Tuning an antibody against a Thermus AhpC/TSA domain protein

The surface this antibody covers has a mixed character. A helix presents polar and acidic side chains, a proline-containing loop carries a glutamate, and several strands contribute a hydrophobic patch with a polar edge. It belongs to an alkyl hydroperoxide reductase subunit C/thiol specific antioxidant domain-containing protein from Thermus.

Target sequence: MVSLRKPLPPYALHTPGGQRVYLPDLKGKILVLLRDPGMAQALATRQEELSALEAQAFFLSQEARESPLPLLLDREGNLIQAIPHQGTLIADPFLEVYHLGPVKDVEELLDWVRFVGGQCPECVLPEAEWL

The binder is an antibody Fv, with these starting heavy and light variable domains: VH: EVQLVQSGAEVKKPGESLKISCKGSGYDFAYFYIGWVRQMPGKGLEWMGYILPEKGLTRYSEKFKVQVTISADKSISTAYLQWSSLKASDTAMYYCARIKIGFFTDLIFDVWGQGTLVTVSS VL: DIVMTQTPLSLSVTPGQPASISCRSSQSLLYGSFYNGLHWYLQKPGQSPQLLIYEASNRASGVPDRFSGSGSGTDFTLKISRVEAEDVGVYYCMQADLSQATFGQGTKVEIK

Modelled complex:
């Protein structure tokens, strides 16, 4: 179950090309999942800002489609059902869910990303790169 | 169907200015990056830079950043590549391409224009 | 900058025979333990480049299944199981991010 202040379950997703993406493989950056095409378009223009915040954003869909954001396919629907239509999921680098629901606009979304980044500054450093 | 249509071939003299165009259709033009690629006669592909038309945000390769200007007019779904003073060494084929953002800010040039041949000779 | 090195630079193939092109990057293109940011383009004679393979191994729409991509990290391979006349052209590998992009030198494939 997807729940606030809990880690995301280890769902398996896919790229449009069919490559499996195991959700724990996305640890290390702030994770943003969107279902709203309008928000996805607005956020797609903020890629350098997301990168500077150590965040990644994906459009979540059950089937392939055109999108200016990278697409993650949830063919089973387990994750996408947990996110309301036009809703946004934001998780920290350990995939703990900080926000699940509507966001007014891209500025509020980015405010959430900044807030999450401030909760654990060490979480946005790639721990594996220090080995 | 996603398409990029470029302006026609140009024959110019050194020192003249030039602006070539790339018109996108079949998608939401302003929200995808457009890249420019040069191919000198008999040579390979060289990335020149890109623009995000919605914001007018540009990035140039170090080789080209003082030699060309990349711009866009999102109201007519068109990107531009411009020289203020052409040189004979600017003789090349120029392509525009739509860019999709992949994972980890990877870039994929998924749809290409037909190319614009620019010939600069005395 | 990331250097992309293709071998061979030229390849003459008898129709129906296999072809293989290598691309080597100066830095790993494997991101997040699963994502390879390496793409292949084909430029047929007199045409613009077209996306052939993306993310190392995924065929672009309309690309026949005789084309396959493989590899990870720094070493990538494009294979054509049986070369046809329409496959002639120059093949380029490429990597890119928001700050830079580089193509390999290109591999010219011809029918002999």
């Amino acid at each position: 179950m997807v729940s606030l202040r809990k880690p995301l379950p280890p769902y398996a997703l896919h790229t449009p090309g069919g490559q499996r993406v195991y959700l724990p493989d996305l640890k290390g950056k702030i994770l943003v999942l969107l279902r709203d095409p309008g928000m996805a378009q607005a956020l797609a223009t903020r890629q350098e800002e997301l990168s500077a915040l150590e965040a990644q954003a994906f459009f979540l869909s059950q089937e392939a489609r055109e999108s200016p954001l990278p697409l993650l396919l949830d063919r089973e629907g387990n994750l996408i059902q947990a996110i309301p239509h036009q809703g946004t999921l934001i998780a920290d680098p350990f995939l703990e869910v900080y926000h699940l629901g509507p966001v007014k606009d891209v500025e509020e979304l980015l405010d959430w990303v900044r807030f999450v980044g401030g909760q654990c500054p060490e979480c946005v450093l790639p721990e594996a790169e220090w080995l | 169907e996603v398409q990029l249509v470029q302006s026609g071939a140009e024959v110019k003299k050194p020192g003249e200015s030039l602006k070539i165009s790339c018109k996108g259709s079949g998608y939401d033009f302003a929200y995808f990056y457009i890249g420019w690629v040069r191919q000198m006669p008999g040579k390979g592909l060289e990335w020149m830079g890109y623009i995000l038309p919605e914001k007018g945000l540009t990035r140039y390769s170090e080789k080209f950043k003082v030699q060309v200007t990349i711009s866009a007019d999102k109201s007519i779904s068109t990107a531009y590549l411009q020289w203020s003073s052409l040189k004979a060494s600017d003789t090349a084929m120029y392509y525009c391409a739509r860019i999709k953002i992949g994972f980890f800010t990877d870039l994929i040039f998924d749809v290409w224009g037909q190319g614009t041949l620019v010939t600069v000779s005395s | 900058d990331i250097v992309m090195t293709q071998t061979p630079l030229s390849l003459s193939v008898t129709p129906g025979q296999p072809a293989s092109i290598s691309c080597r990057s100066s830095q790993s293109l494997l991101y997040g333990s699963f994502y390879n940011g390496l793409h292949w383009y084909l430029q047929k004679p007199g045409q613009s480049p077209q996306l052939l393979i993306y993310e190392a191994s995924n065929r672009a729409s309309g690309v026949p299944d005789r084309f396959s991509g493989s590899g990870s990290g720094t070493d990538f391979t494009l294979k054509i199981s049986r070369v046809e006349a329409e496959d002639v052209g120059v093949y380029y590998c490429m990597q890119a991010d928001l700050s830079q992009a580089t193509f390999g030198q290109g591999t010219k494939v011809e029918i002999k």

Numbering runs sequentially along each chain, without an antibody scheme. Binder residues are marked heavy or light, and all others belong to the target. Every structure here, and every gain, loss or neutral result, is a computational estimate rather than a measurement.

At the start, CDR-H1 and CDR-H2 lie along the target helix around Q41 and T45, with CDR-H1 also reaching the loop at S67 and P68. CDR-H3 covers the hydrophobic patch around F58, while CDR-L1 and CDR-L2 meet the stretch from G17 to L26. Each trial modifies the best design so far, called the reference, and is judged against it.

Trial 1 combines heavy D28S with light Y35F, and is computed to be neutral. In CDR-H1, serine keeps the hydrogen bond that aspartate makes to Q41. In CDR-L1, the tyrosine only grazes Q19, whereas phenylalanine rests against T15, Q19 and V21. Nearby contacts are both gained and lost, which may cancel any benefit. The starting design remains the reference.

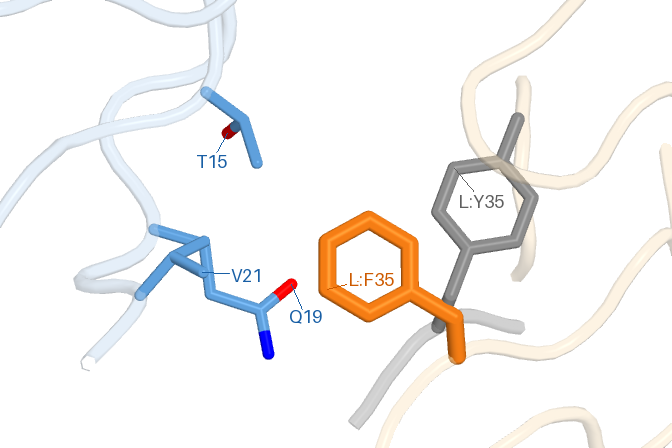
Light Y35F beside target T15, Q19 and V21, with the old side chain in gray, the new one in orange and target residues in blue. Each close-up shows one of several predicted models, with close polar atoms joined by dashes; only those that persist from model to model count as bonds in the text.

Trial 2, light S33K, is expected to leave affinity about the same. This CDR-L1 serine is only marginally in contact with D25. Lysine brushes D25 and L131 but forms no salt bridge, so placing an opposite charge nearby seems insufficient here. The change is not kept.

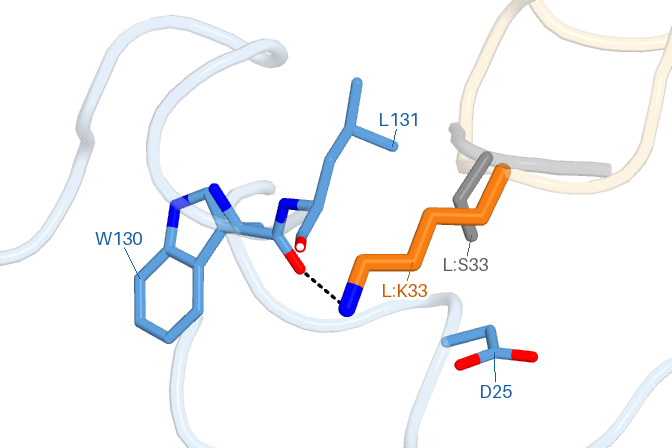
Light S33K with target D25, W130 and L131.

In trial 3, heavy F103L and heavy I108Y together are expected to enhance affinity. Both sit in CDR-H3. The phenylalanine spreads across T15, V21, F58, P70 and L72. Leucine covers less, lying against F58 and L72, but gains a backbone hydrogen bond to Q56, perhaps because a smaller hydrophobic group lets the loop settle differently. Heavy position 108 has no lasting target contact before or after, though it could influence loop shape. Neither change can take sole credit, and both enter the reference.

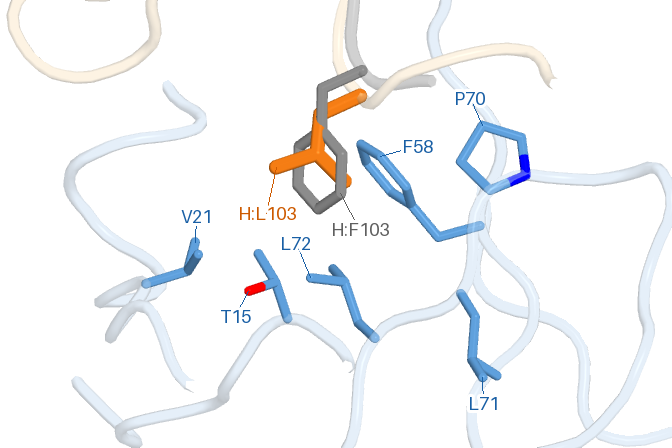
Heavy F103L among target T15, V21, F58, P70, L71 and L72.

Trial 4 makes heavy L52V in CDR-H2, which is computed to be favorable. Valine touches T45 just as leucine does, and the differences appear around it. Heavy Y33 gains a hydrogen bond to the A44 backbone, heavy Y50 gains one to E48, and heavy F32 now meets E66, while heavy Y31 leaves T45. The shorter side chain plausibly lets its neighbors fit the helix better. It is carried forward.

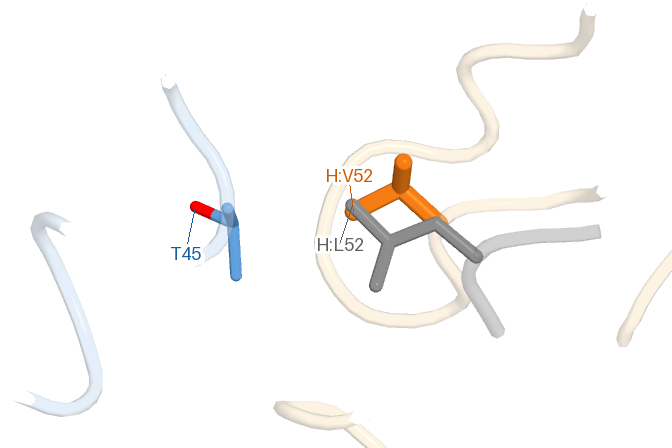
Heavy L52V next to target T45.

Light L98I, in trial 5, is expected to reduce affinity. Either side chain at this CDR-L3 position lies against Q47 and E48, so the contacts do not explain the loss. The reference keeps leucine.

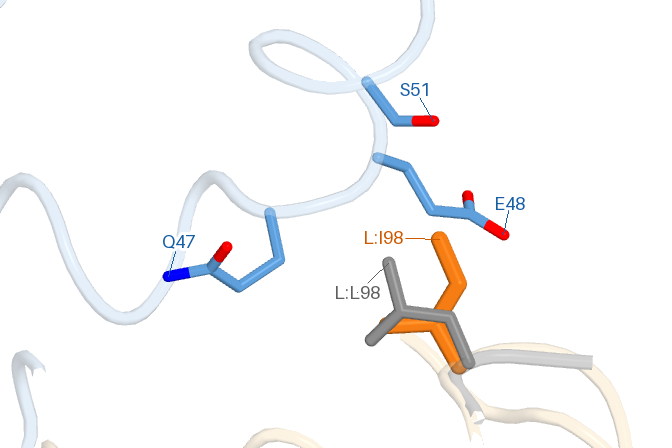
Light L98I with target Q47, E48 and S51.

Trial 6 brings together heavy F32S, light F34T and light N58T, a set computed to be strongly unfavorable. Heavy F32 lies along E66, S67 and P68, and serine loses that hold. Light F34 covers Q19, V21 and D25 and makes a backbone hydrogen bond to Q19, while threonine offers just a hydrogen bond to the R20 backbone. Light position 58 stays against G17. Removing two aromatic rings is the likely cost, and a new salt bridge from heavy K100 to E66 does not make up for it. None of the changes is kept.

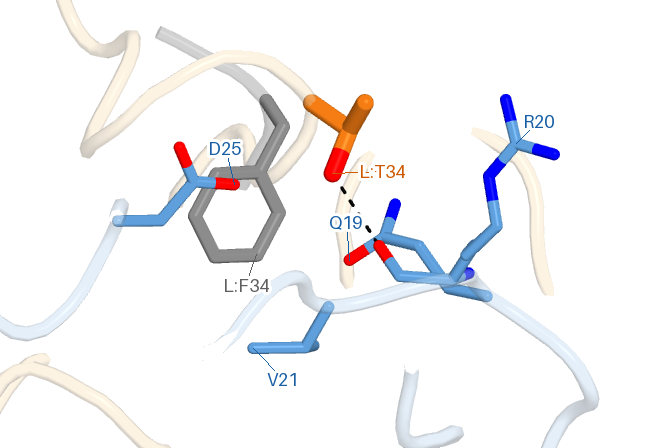
Light F34T near target Q19, R20, V21 and D25.

Trial 7 pairs heavy Y31R with heavy F104I and is expected to reduce affinity greatly. In the reference, heavy Y31 of CDR-H1 touches Q41, A42 and P68, and heavy F104 of CDR-H3 leans on Q56. The variant cannot be placed reliably on the target, so its contacts are unknown. One or both flat rings may provide a fit that the replacements cannot, and both stay.

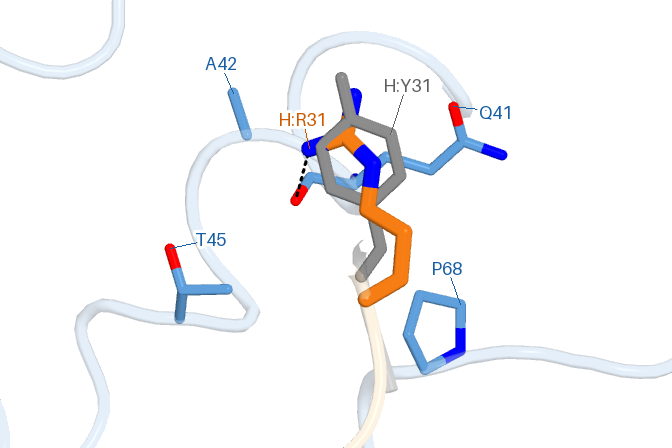
Heavy Y31R with target Q41, A42, T45 and P68.

Heavy Y27F and heavy R98Y make up trial 8, which is computed to be highly unfavorable. At the base of CDR-H3, the arginine's salt bridge with E66 becomes a hydrogen bond from uncharged tyrosine. In CDR-H1, heavy position 27 loses its faint contact with the same glutamate. Heavy K100 also lets go of the S67 backbone, and heavy L103 of Q56 and L72. This suggests that the arginine both answers a negative charge and helps position CDR-H3, although it is not tested alone. The reference stands.

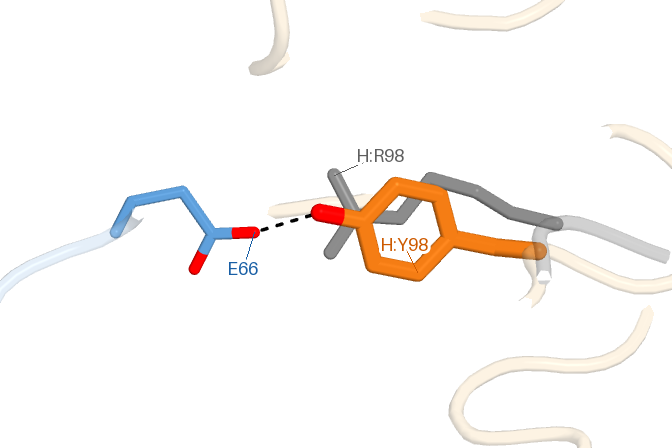
Heavy R98Y beside target E66.

Trial 9 introduces heavy Y50R, heavy K55N and light N58S, and the combination is expected to enhance affinity. In CDR-H2, heavy R50 turns a hydrogen bond with E48 into a salt bridge. Heavy K55 lies against T45 and the positively charged R46, whereas neutral asparagine only skims T45, removing a likely repulsion. In CDR-L2, light S58 trades contact with G17 for a hydrogen bond to Q19.

Around them, light E55 gains a backbone hydrogen bond to Q19 as light F34 loses its own, and both heavy F104 and light F34 reach L26. Better charge matching along the helix is an appealing explanation, but the contributions cannot be separated. All three changes join the reference.

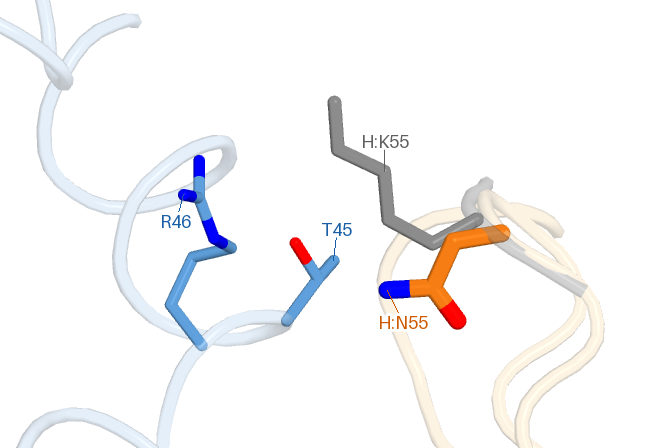
Heavy K55N with target T45 and R46.

With heavy L103D, trial 10 is expected to reduce affinity sharply. The leucine now sits against V21, F58 and L72, and the aspartate variant yields no trustworthy binding arrangement. The two side chains are similar in size, so the probable problem is the cost of stripping water from a charge on a hydrophobic patch. Leucine stays.

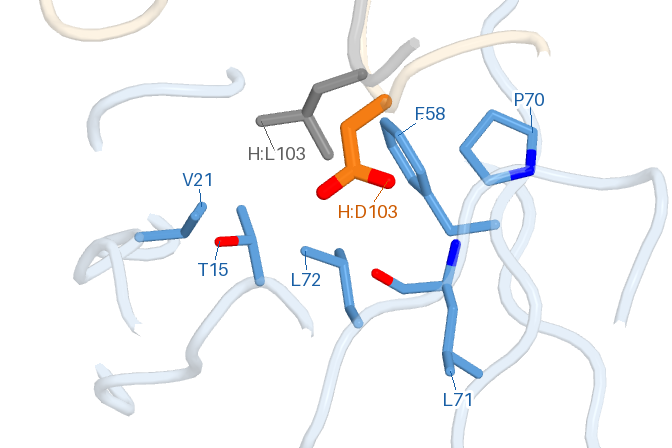
Heavy L103D, laid onto the earlier design's pose, with target T15, V21, F58, P70, L71 and L72.

Trial 11, heavy D28S plus light A96L, is computed to be unfavorable. The serine preserves the hydrogen bond to Q41, and light position 96, in CDR-L3, has no stable target contact in either form. However, light S57 and light S58 lose their hydrogen bonds to Q19 and light F34 leaves L26, while heavy I101 gains A44. The bulkier leucine may be displacing neighboring loops from within the antibody. Neither change is adopted.

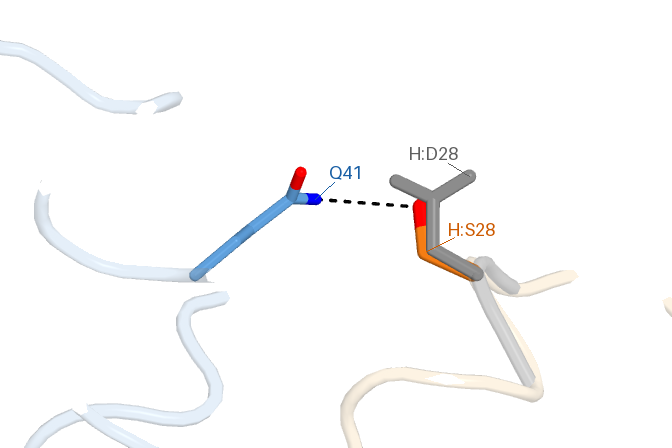
Heavy D28S next to target Q41.

In trial 12, heavy L103S is expected to reduce affinity. Serine retains the backbone hydrogen bond to Q56 and still touches F58, but no longer reaches V21 or L72, and light F34 slips off L26. Because the hydrogen bond survives, the loss points to the value of hydrophobic bulk. The penalty is milder than for aspartate, as one might expect of an uncharged group. The reference is unchanged.

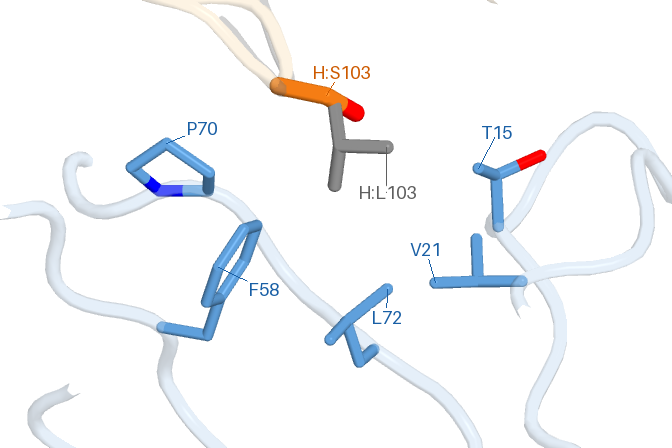
Heavy L103S among target T15, V21, F58, P70 and L72.

Trial 13 combines heavy F32Q with heavy L103F, and the pair is computed to be unfavorable. Glutamine keeps P68 but gives up E66 and S67. The restored phenylalanine adds T15 and P70 yet loses its backbone hydrogen bond to Q56, which heavy F104 picks up. Heavy Y31, Y33 and F104 lose their links to P68, A44 and L26, respectively. Either change could be responsible, and both are dropped.

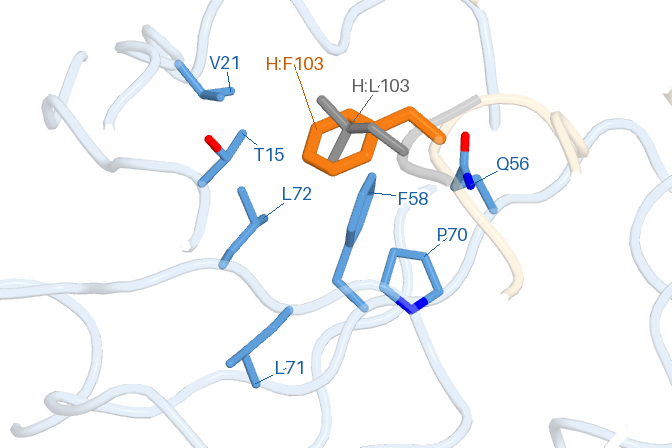
Heavy L103F with target T15, V21, Q56, F58, P70, L71 and L72.

For trial 14, heavy N55Q and heavy R98G are computed to be very unfavorable. No dependable complex emerges for this variant. In the reference the asparagine has only a glancing contact with T45, while the arginine forms a salt bridge with E66. Together with trial 8, that makes losing the arginine the likelier cause, though both trials include a second change. The reference holds.

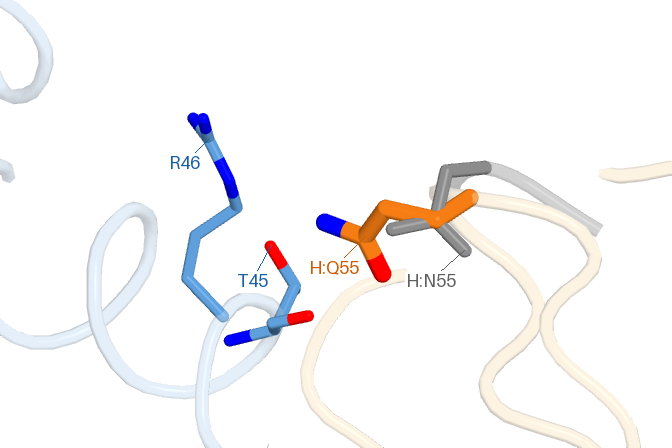
Heavy N55Q, laid onto the earlier design's pose, near target T45 and R46.

Trial 15 makes heavy D28S and heavy F32Y, with little expected effect on affinity. Serine again keeps the hydrogen bond to Q41. Tyrosine holds its ring against S67 and P68 and adds hydrogen bonds to E66 and the S67 backbone. These may merely replace bonds to water. An aromatic ring seems to be what suits this spot, given the trials containing serine and glutamine there. The pair is not carried forward.

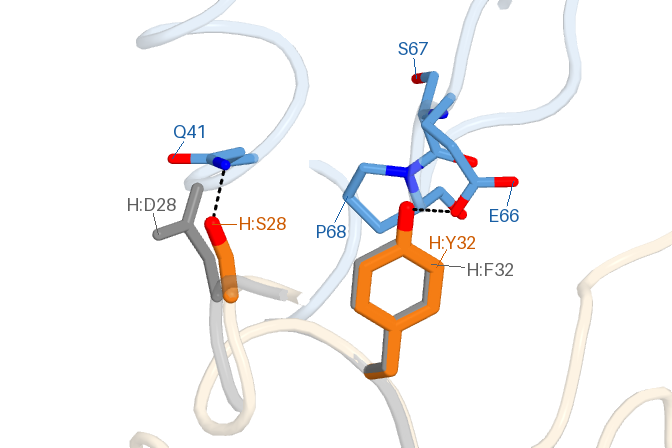
Heavy F32Y and heavy D28S with target Q41, E66, S67 and P68.

Heavy I101D, the change in trial 16, is expected to reduce affinity substantially. This CDR-H3 isoleucine rests against Q47 and P70, and with aspartate the antibody's placement becomes uncertain. A short, charged group is presumably a poor partner for the nonpolar proline ring. Isoleucine is retained.

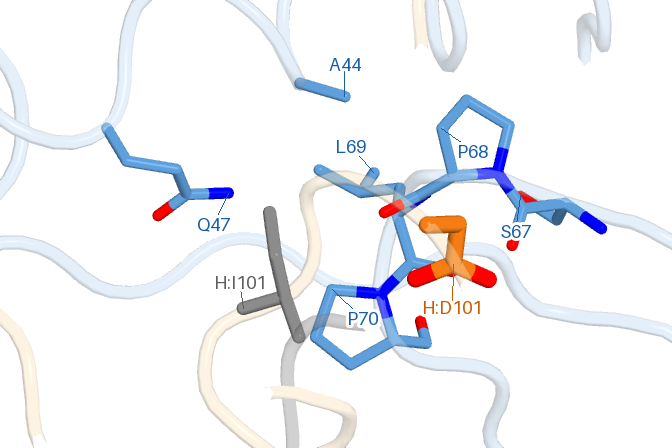
Heavy I101D, laid onto the earlier design's pose, with target A44, Q47, S67, P68, L69 and P70.

Trial 17, light S57T in CDR-L2, is computed to be neutral. The serine's hydrogen bond to Q19 fades to a slight touch with threonine, and light F34 loses L26. These particular contacts therefore appear dispensable, and the reference stays as it is.

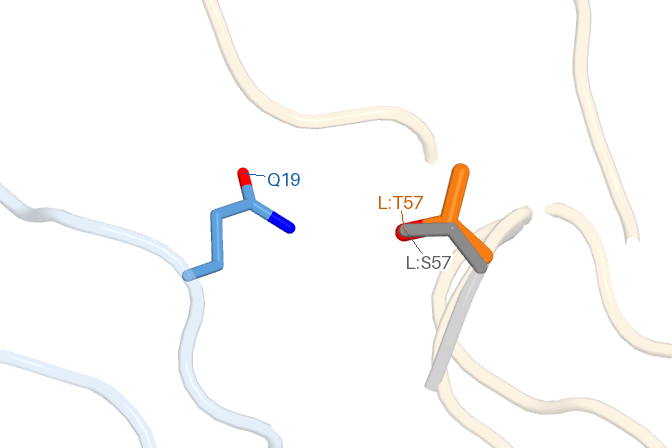
Light S57T beside target Q19.

The best design overall is the reference set in trial 9. It carries heavy Y50R, L52V, K55N, F103L and I108Y, plus light N58S. It is computed to be far more favorable than the start, and its interface is predicted with confidence.

Final sequences: VH: EVQLVQSGAEVKKPGESLKISCKGSGYDFAYFYIGWVRQMPGKGLEWMGRIVPENGLTRYSEKFKVQVTISADKSISTAYLQWSSLKASDTAMYYCARIKIGLFTDLYFDVWGQGTLVTVSS VL: DIVMTQTPLSLSVTPGQPASISCRSSQSLLYGSFYNGLHWYLQKPGQSPQLLIYEASSRASGVPDRFSGSGSGTDFTLKISRVEAEDVGVYYCMQADLSQATFGQGTKVEIK

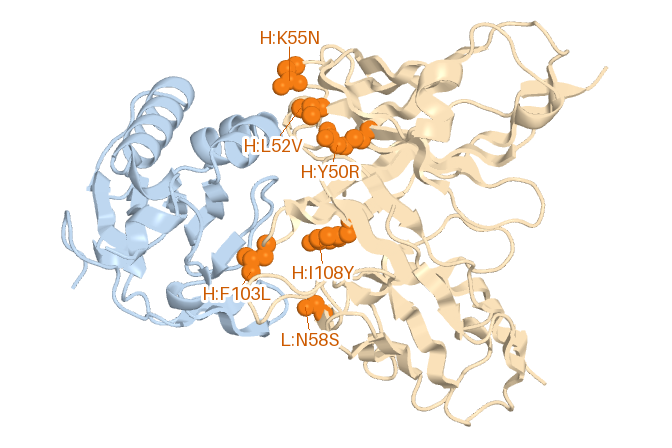
The whole final complex, with the target in pale blue, the binder in pale orange and side chains that differ from the start as orange spheres.

Against this target, the predictions favor hydrophobic side chains in CDR-H3: isoleucine at heavy 101 against Q47 and P70, and leucine at heavy 103 against V21, F58 and L72, with a backbone hydrogen bond to Q56. Single changes argue strongly against aspartate at either position, and also against serine at heavy 103. They likewise favor valine over leucine at heavy 52, beside T45, and leucine over isoleucine at light 98.

The remaining preferences are inferred from combined changes and modelled contacts, so they are less certain. The favored design meets the target's glutamates with positive charge, using heavy R50 and R59 for E48 and heavy R98 and K100 for E66, while keeping heavy 55 neutral near R46. It retains aromatic rings at heavy 31, 32 and 104 and light 34, and offers Q19 small polar partners in CDR-L2. Heavy 28 and light 33, 35 and 57 appear to tolerate the substitutions tried. The predictions discourage removing heavy R98, stripping away the contacting aromatic rings, adding bulk at light 96, or putting negative charge on the hydrophobic patch.